User: The target is a PKD domain-containing protein from Nocardioides sp.: MLSAGLVATAMRRLEWRVPQLTVQPPGGATLVNLPTIVFAGGAQTQTLTTTLLTQAVTIEARPVSYAWDFGDGARLVTAKPGRPYPDLDVAHRYPRPGRFQVALATSFVGRFRAGDGPWRPIPGQLVLASTPQPLRVVEARPQLRGE
The starting design is a 63-residue minibinder: MTMLEFYMQYLEDVMKKFESEEEFRKFAESEENDPNGYIDALRTLYLIKKGEIPEGYEFVFTD

Computed backbone of the complex, before any changes:
């Protein structure tokens, strides 16, 4: 009999696609006090099949939360992956200039089935971390040219 | 593609949410809504682009 604990161990060793952090504006720089937008790509339910104790086991990982670290001490947890511009669904305004690391950790809950059997929950959560992205937060001044 | 191009597009879309240019101007000139004056400066650049005021402004980025 496959135990949920055995499957939980196996799930952690599978090659899941890591949801990828996108930061806007693109290009690695943003302005103090204007919105910096973040969202996750590839944040859909995933399914992988493996063999455990000679049985074909289907494991489903469903994303349930998104932990955003803006690198300036601000953190946010959302249930949804954010949306690209023009939506300001998940955004942060940096109060000071500096160089920061922006990071995303996505948490998944799992369930499994052996063959055509019933779905059973997998205890615990799987956390997948994106590669942190450097972000320069700069200031700007409008300036008369030709004076 | 650039940060400035991104925020110019942002400005245009924000402007569309106001019923009039005067209403947006009051929003953009408020220190509470625009503490660094960036929205007002972007509006000025937008008006220059439209030919409604003489050119002569640019953004200078610090650091």
């Amino acid at each position: 009999m496959l135990s949920a604990g055995l499957v939980a161990t196996a799930m952690r060793r599978l090659e899941w696609r890591v949801p990828q952090l996108t930061v806007q504006p693109p290009g690695g720089a943003t302005l103090v006090n204007l919105p910096t937008i973040v969202f996750a790509g590839g944040a859909q339910t995933q399914t992988l099949t493996t063999t455990l104790l000679t049985q074909a086991v289907t494991i489903e990982a469903r994303p349930v939360s998104y932990a955003w670290d803006f690198g300036d001490g601000a953190r946010l947890v959302t249930a949804k992956p954010g949306r690209p511009y023009p939506d300001l669904d998940v955004a942060h305004r940096y109060p000071r200039p500096g160089r920061f690391q922006v990071a995303l950790a996505t948490s998944f809950v799992g369930r499994f089935r052996a063959g055509d059997g019933p779905w059973r929950p997998i205890p615990g959560q799987l956390v997948l971390a994106s590669t942190p992205q450097p972000l320069r937060v700069v200031e700007a001044r409008p300036q008369l040219r030709g004076e | 593609m650039t940060m400035l191009e991104f925020y110019m597009q942002y400005l245009e879309d924000v402007m569309k949410k106001f019923e009039s240019e005067e209403e947006f101007r009051k929003f953009a000139e408020s220190e509470e809504n625009d503490p660094n004056g960036y929205i007002d400066a972007l509006r000025t650049l937008y008006l220059i682009k439209k030919g409604e005021i003489p050119e002569g402004y640019e953004f200078v980025f610090t650091d």
How does it sit?

Expert: The structures are computer models, and every binding effect is predicted from them rather than measured. The binder's first helix lays Met3, Phe6, Tyr7 and Tyr10 across a surface including target Pro25, Leu31, Leu34, Pro35 and Tyr85. Its strand pairs, backbone to backbone, with target Glu139, Arg141 and Gln143.

User: Does p.Phe6Asn + p.Phe59Tyr + p.Phe61Ser make this binder stickier?

Expert: No, it is predicted to be far less sticky. Binder Phe6 rests on target Gln24, Pro25 and Tyr85, Phe59 on target Ala140 through Pro142, and Phe61 on target Leu31 and Ala140. The variant cannot be placed reliably, but trading rings for small polar groups plausibly costs hydrophobic packing.

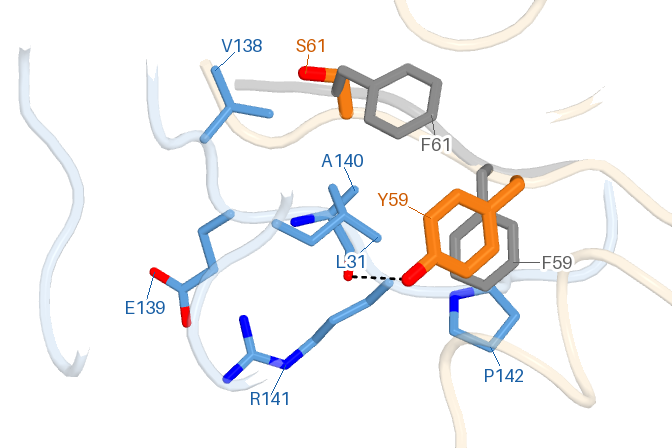
The substitutions p.Phe59Tyr + p.Phe61Ser, old side chains gray and new orange, with target Leu31, Ala140 and Pro142 in blue. In every panel, a dashed line is a polar contact in that particular model; a bond that most other predictions lack is treated as absent in the text.

User: Would p.Met3Tyr + p.Val60Glu mature affinity?

Expert: No, predicted affinity stays flat. Binder Tyr3 keeps methionine's contacts with target Pro25, Ala29 and Leu31, but not Thr30. Binder Glu60 bonds to the backbone of target Gln143 instead of Arg141. The start remains the working design.

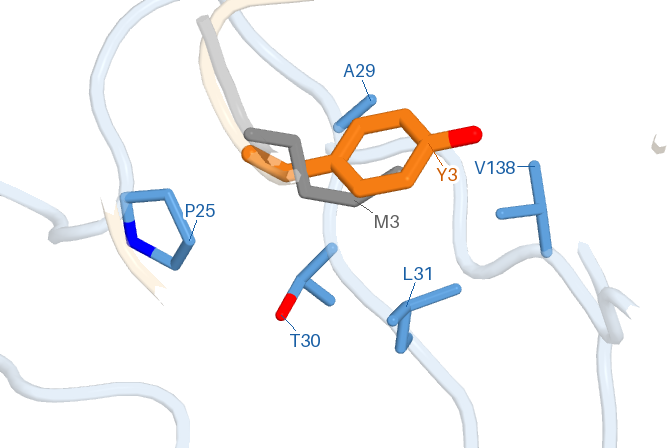
Binder p.Met3Tyr beside target Pro25, Ala29 and Leu31.

User: With p.Met3Asn + p.Gly56Glu + p.Phe61Val, would binding suffer?

Expert: Yes, modelled binding suffers, and the pose is uncertain. Binder Met3 and Phe61 both cover target Leu31, which asparagine and valine may do poorly. Replacing binder Gly56 could also disturb its backbone bond to target Arg145.

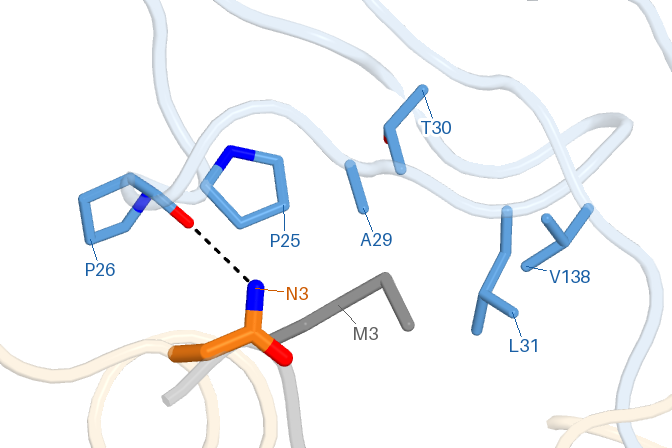
Binder p.Met3Asn near target Pro25, Thr30 and Leu31.

User: Does p.Asp63Glu make it stickier?

Expert: No, it is computed to be about equally sticky. The binder's terminal aspartate only grazes target Val138, while the longer glutamate forms salt bridges with target Arg99 and Arg136. Competition from water may offset their value.

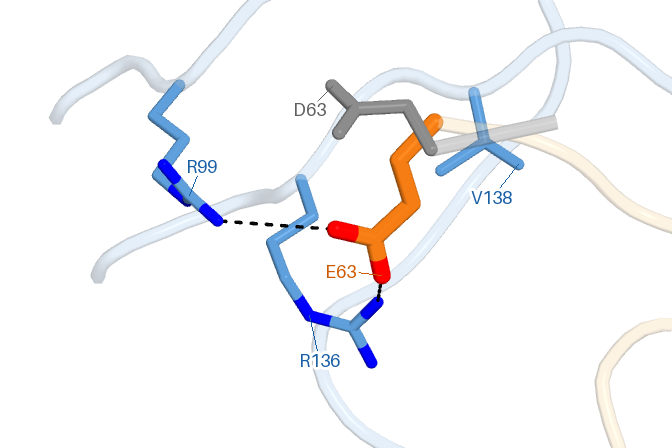
Binder p.Asp63Glu with target Arg99, Arg136 and Val138.

User: Is p.Met3Leu an affinity-maturing substitution?

Expert: Yes, predicted affinity improves, and this becomes the working design. Binder Leu3 retains target Pro25, Ala29 and Thr30 but leaves Leu31, which binder Phe59 now touches. Binder Tyr7 adds packing against target Pro35. The less flexible leucine may help its neighbours settle.

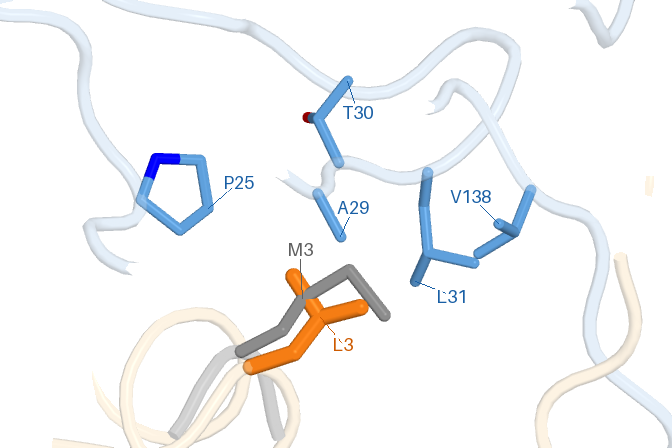
Binder p.Met3Leu beside target Pro25, Ala29 and Thr30.

User: Would p.Tyr10Arg + p.Asp13Glu + p.Phe61Tyr hurt binding?

Expert: Yes, predicted binding suffers greatly, with no dependable pose. Binder Tyr10 lies against target Pro35 and Tyr85 and hydrogen-bonds to Arg93, while binder Asp13 bonds to target Tyr85. Arginine might repel target Arg93, and binder Tyr61's hydroxyl might sit poorly among target Leu31, Val138 and Ala140.

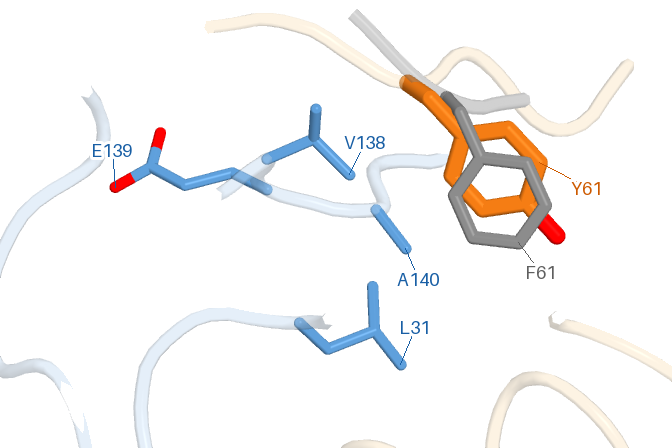
Binder p.Phe61Tyr near target Leu31, Val138 and Ala140.

User: Is the binder stickier with p.Leu3Gln + p.Glu19Pro + p.Glu55Gly?

Expert: No, it is modelled as far less sticky. Binder Gln3 replaces leucine's packing with hydrogen bonds to the backbone of target Pro26 and Ala29, and binder Tyr7 loses its bonds to target Thr30 and Pro35. Neither loop position holds the target before or after, though proline and glycine could alter the fold.

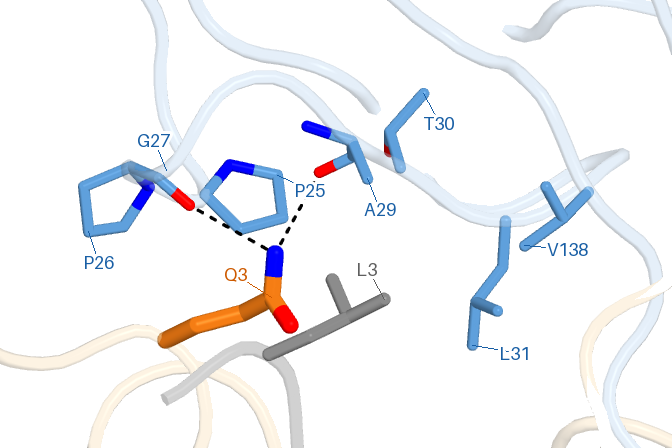
Binder p.Leu3Gln with target Pro25, Pro26 and Ala29.

User: Would p.Ala41Pro + p.Glu58Thr count as affinity maturation?

Expert: Yes, computed affinity rises, and both are carried forward. Binder Ala41 touches target Pro142, whereas proline meets the hydrophobic target Leu34. Binder Thr58 preserves the backbone bond to target Gln143 and the contact with Arg145. This step alone cannot apportion the gain.

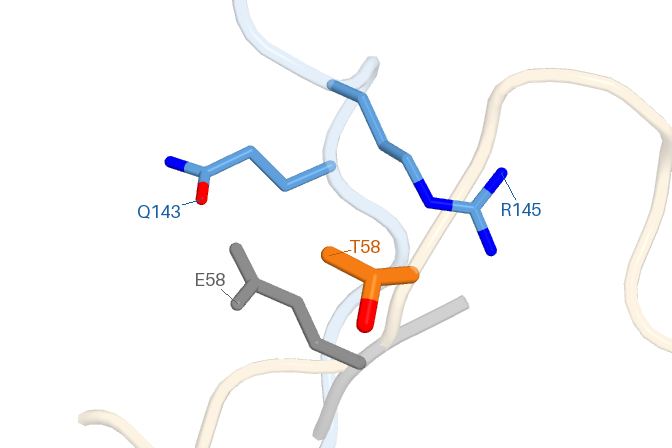
Binder p.Glu58Thr by target Gln143 and Arg145, with the old binder laid onto the new pose.

User: Would binding suffer from p.Tyr7Leu + p.Asn36Leu + p.Phe59Gln?

Expert: Yes, a large loss is predicted, and placement is unreliable. Leucine side chains cannot reproduce binder Tyr7's hydrogen bonds to target Thr30 and Pro35, or binder Asn36's to target Asn33. Glutamine also removes the ring lying along target Ala140 through Pro142.

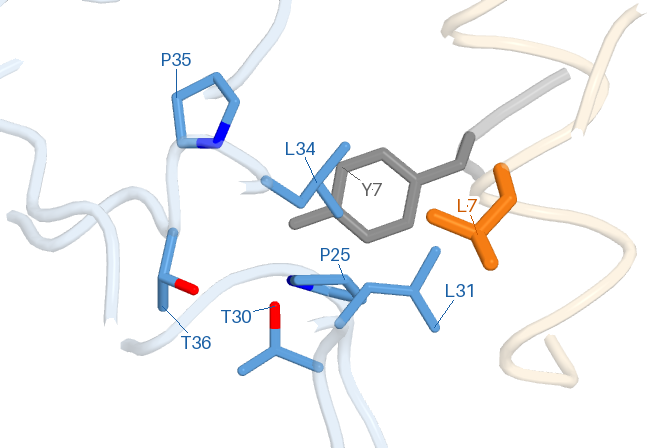
Binder p.Tyr7Leu among target Thr30, Leu31, Leu34 and Pro35.

User: Does the reversal p.Thr58Glu add stickiness?

Expert: No, predicted stickiness is about equal, so threonine stays. Either residue pairs with target Gln143 through the backbone and leans on target Arg145. This suggests binder Pro41 supplies the earlier gain.

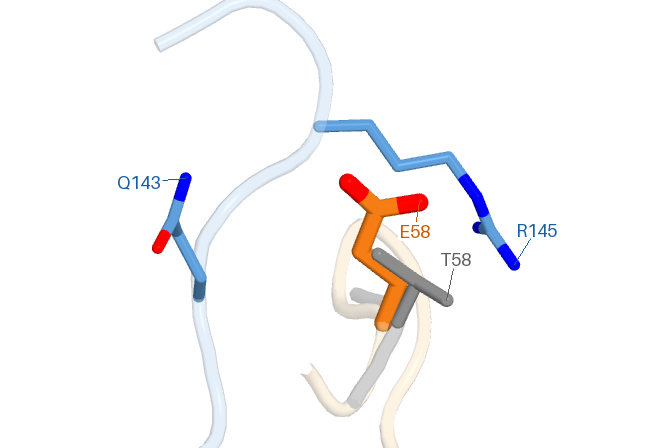
Binder p.Thr58Glu beside target Gln143 and Arg145.

User: Does p.Tyr7His + p.Asp34His + p.Tyr38Phe mature affinity?

Expert: No, it erodes modelled affinity. Binder His7 still touches target Pro25, Leu31 and Leu34 but lacks tyrosine's hydrogen bonds, a plausible cause. Binder His34 loses aspartate's faint contact with target Asn33, while binder Phe38 keeps target Pro95 through Pro97 and adds Glu139.

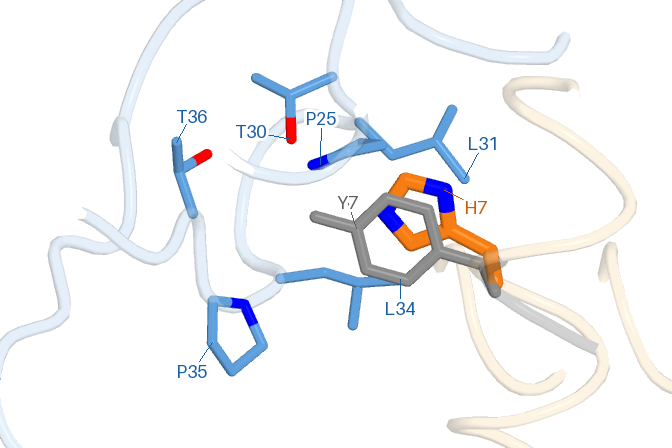
Binder p.Tyr7His near target Pro25, Thr30 and Pro35.

User: With p.Leu3Met + p.Thr44Ile + p.Thr58Glu, would binding suffer?

Expert: No, binding is expected to improve, and the working design takes all three. Binder Met3 keeps leucine's contacts and reaches target Val138. Binder Ile44 presses against target Ala140, which threonine only brushes, and binder Glu58 keeps the same partners. Extra hydrophobic contact may explain the gain, but leucine wins the earlier direct comparison, so methionine cannot simply be credited.

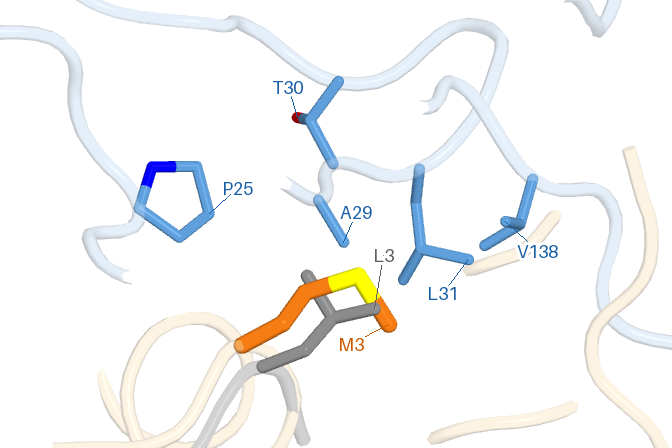
Binder p.Leu3Met with target Pro25, Leu31 and Val138.

User: Does p.Tyr7Asp + p.Leu45Phe + p.Glu58Asp make it stickier?

Expert: No, it is predicted to be much less sticky, without a trustworthy pose. Binder Asp7 would bring charge where tyrosine covers target Pro25, Leu31 and Leu34. Binder Phe45 might crowd leucine's partner, target Leu31. Whether binder Asp58 still pairs with target Gln143 is unknown.

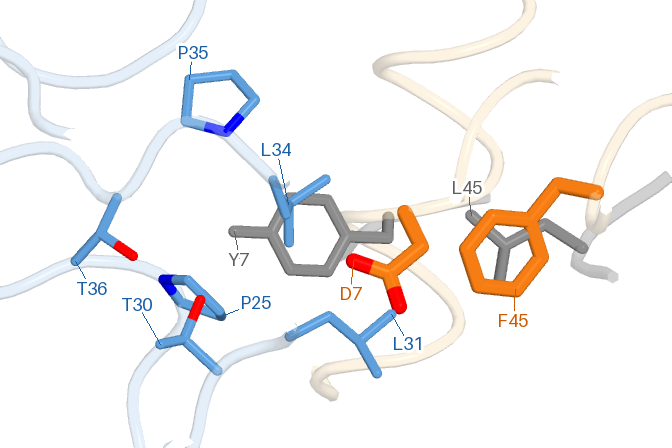
Binder p.Tyr7Asp + p.Leu45Phe near target Pro25, Leu31 and Leu34.

User: Would p.Glu23Asp be affinity-maturing?

Expert: No, computed affinity stays flat, so glutamate remains. Neither side chain on the binder's second helix steadily touches the target.

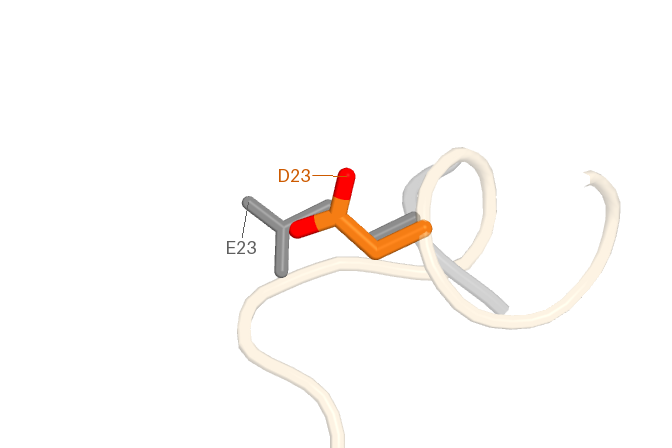
Binder p.Glu23Asp, with no target residue close enough to draw.

User: Would p.Glu19Asp + p.Ser30Asp + p.Phe59Tyr harm binding?

Expert: No, predicted binding improves, and all three are kept. Binder Phe59 by now touches only target Pro142, whereas tyrosine spans target Ala140, Arg141 and Pro142. That broader contact may help. Both loop positions lack steady target contacts before and after, but could contribute indirectly.

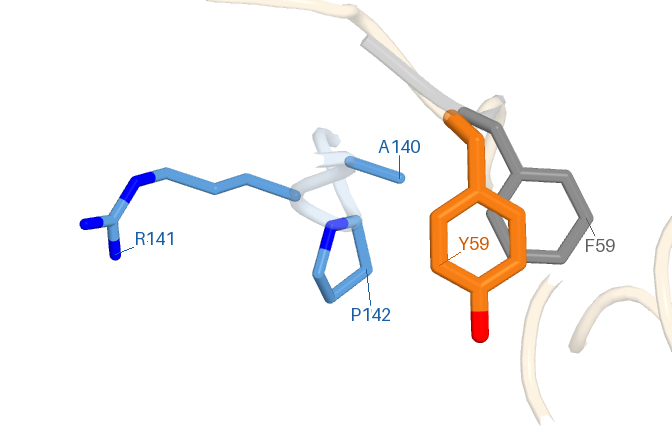
Binder p.Phe59Tyr along target Ala140, Arg141 and Pro142.

User: Is it stickier with p.Thr62Val?

Expert: No, modelled stickiness is about the same, so threonine stays. Valine adds contact with target Arg141, but both residues make the backbone bond to target Glu139, which probably matters more.

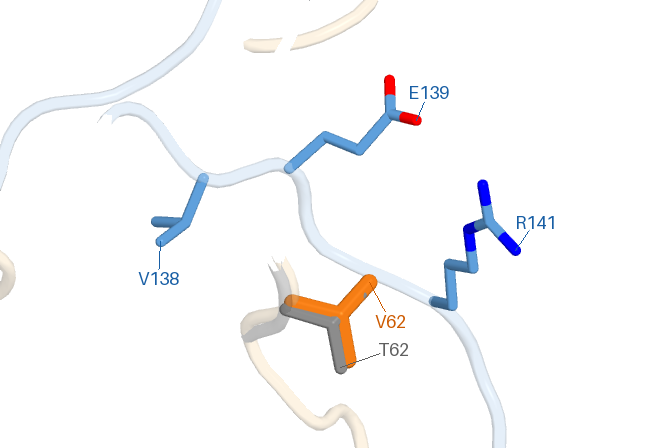
Binder p.Thr62Val beside target Val138, Glu139 and Arg141.

User: Which design is best overall?

Expert: It carries p.Glu19Asp + p.Ser30Asp + p.Ala41Pro + p.Thr44Ile + p.Phe59Tyr, has a confidently modelled interface, and is predicted to bind far better than the start.
Its sequence is: MTMLEFYMQYLEDVMKKFDSEEEFRKFAEDEENDPNGYIDPLRILYLIKKGEIPEGYEYVFTD

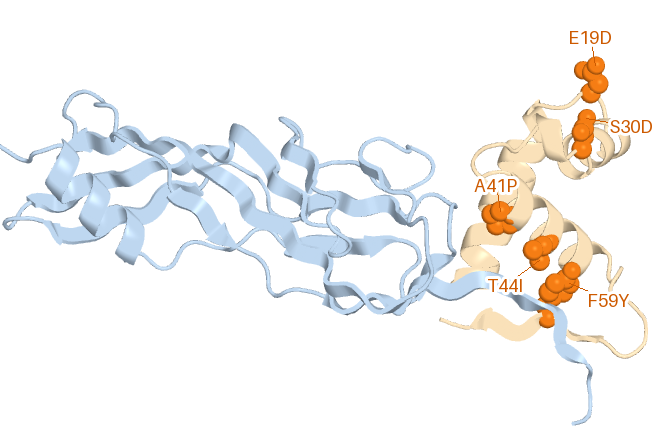
The final complex, target pale blue and binder pale orange, with side chains that differ from the start as orange spheres.

User: What does this target want from a binder?

Expert: The predictions favor hydrophobic cover over target Pro25, Leu31 and Leu34. That means methionine or leucine at binder position 3, proline at 41, and tyrosine at 7, which both packs and hydrogen-bonds. Binder Phe6 and Tyr10 supply rings against target Tyr85, and binder Phe61 covers target Leu31, Val138 and Ala140.

They also favor backbone pairing along target Glu139 through Arg145. Binder positions 58, 60 and 62 tolerate some variation, while 59 appears to want an aromatic ring. Binder Tyr59 and Ile44 belong to improved combinations, though Ile44 has no steady target contact in the final model.

The predictions argue against polar amides at binder position 3, replacing Tyr7, and stripping the rings from 6, 10, 59 or 61, although this evidence comes from combined substitutions. Added salt bridges at the binder's tail bring no predicted gain by themselves.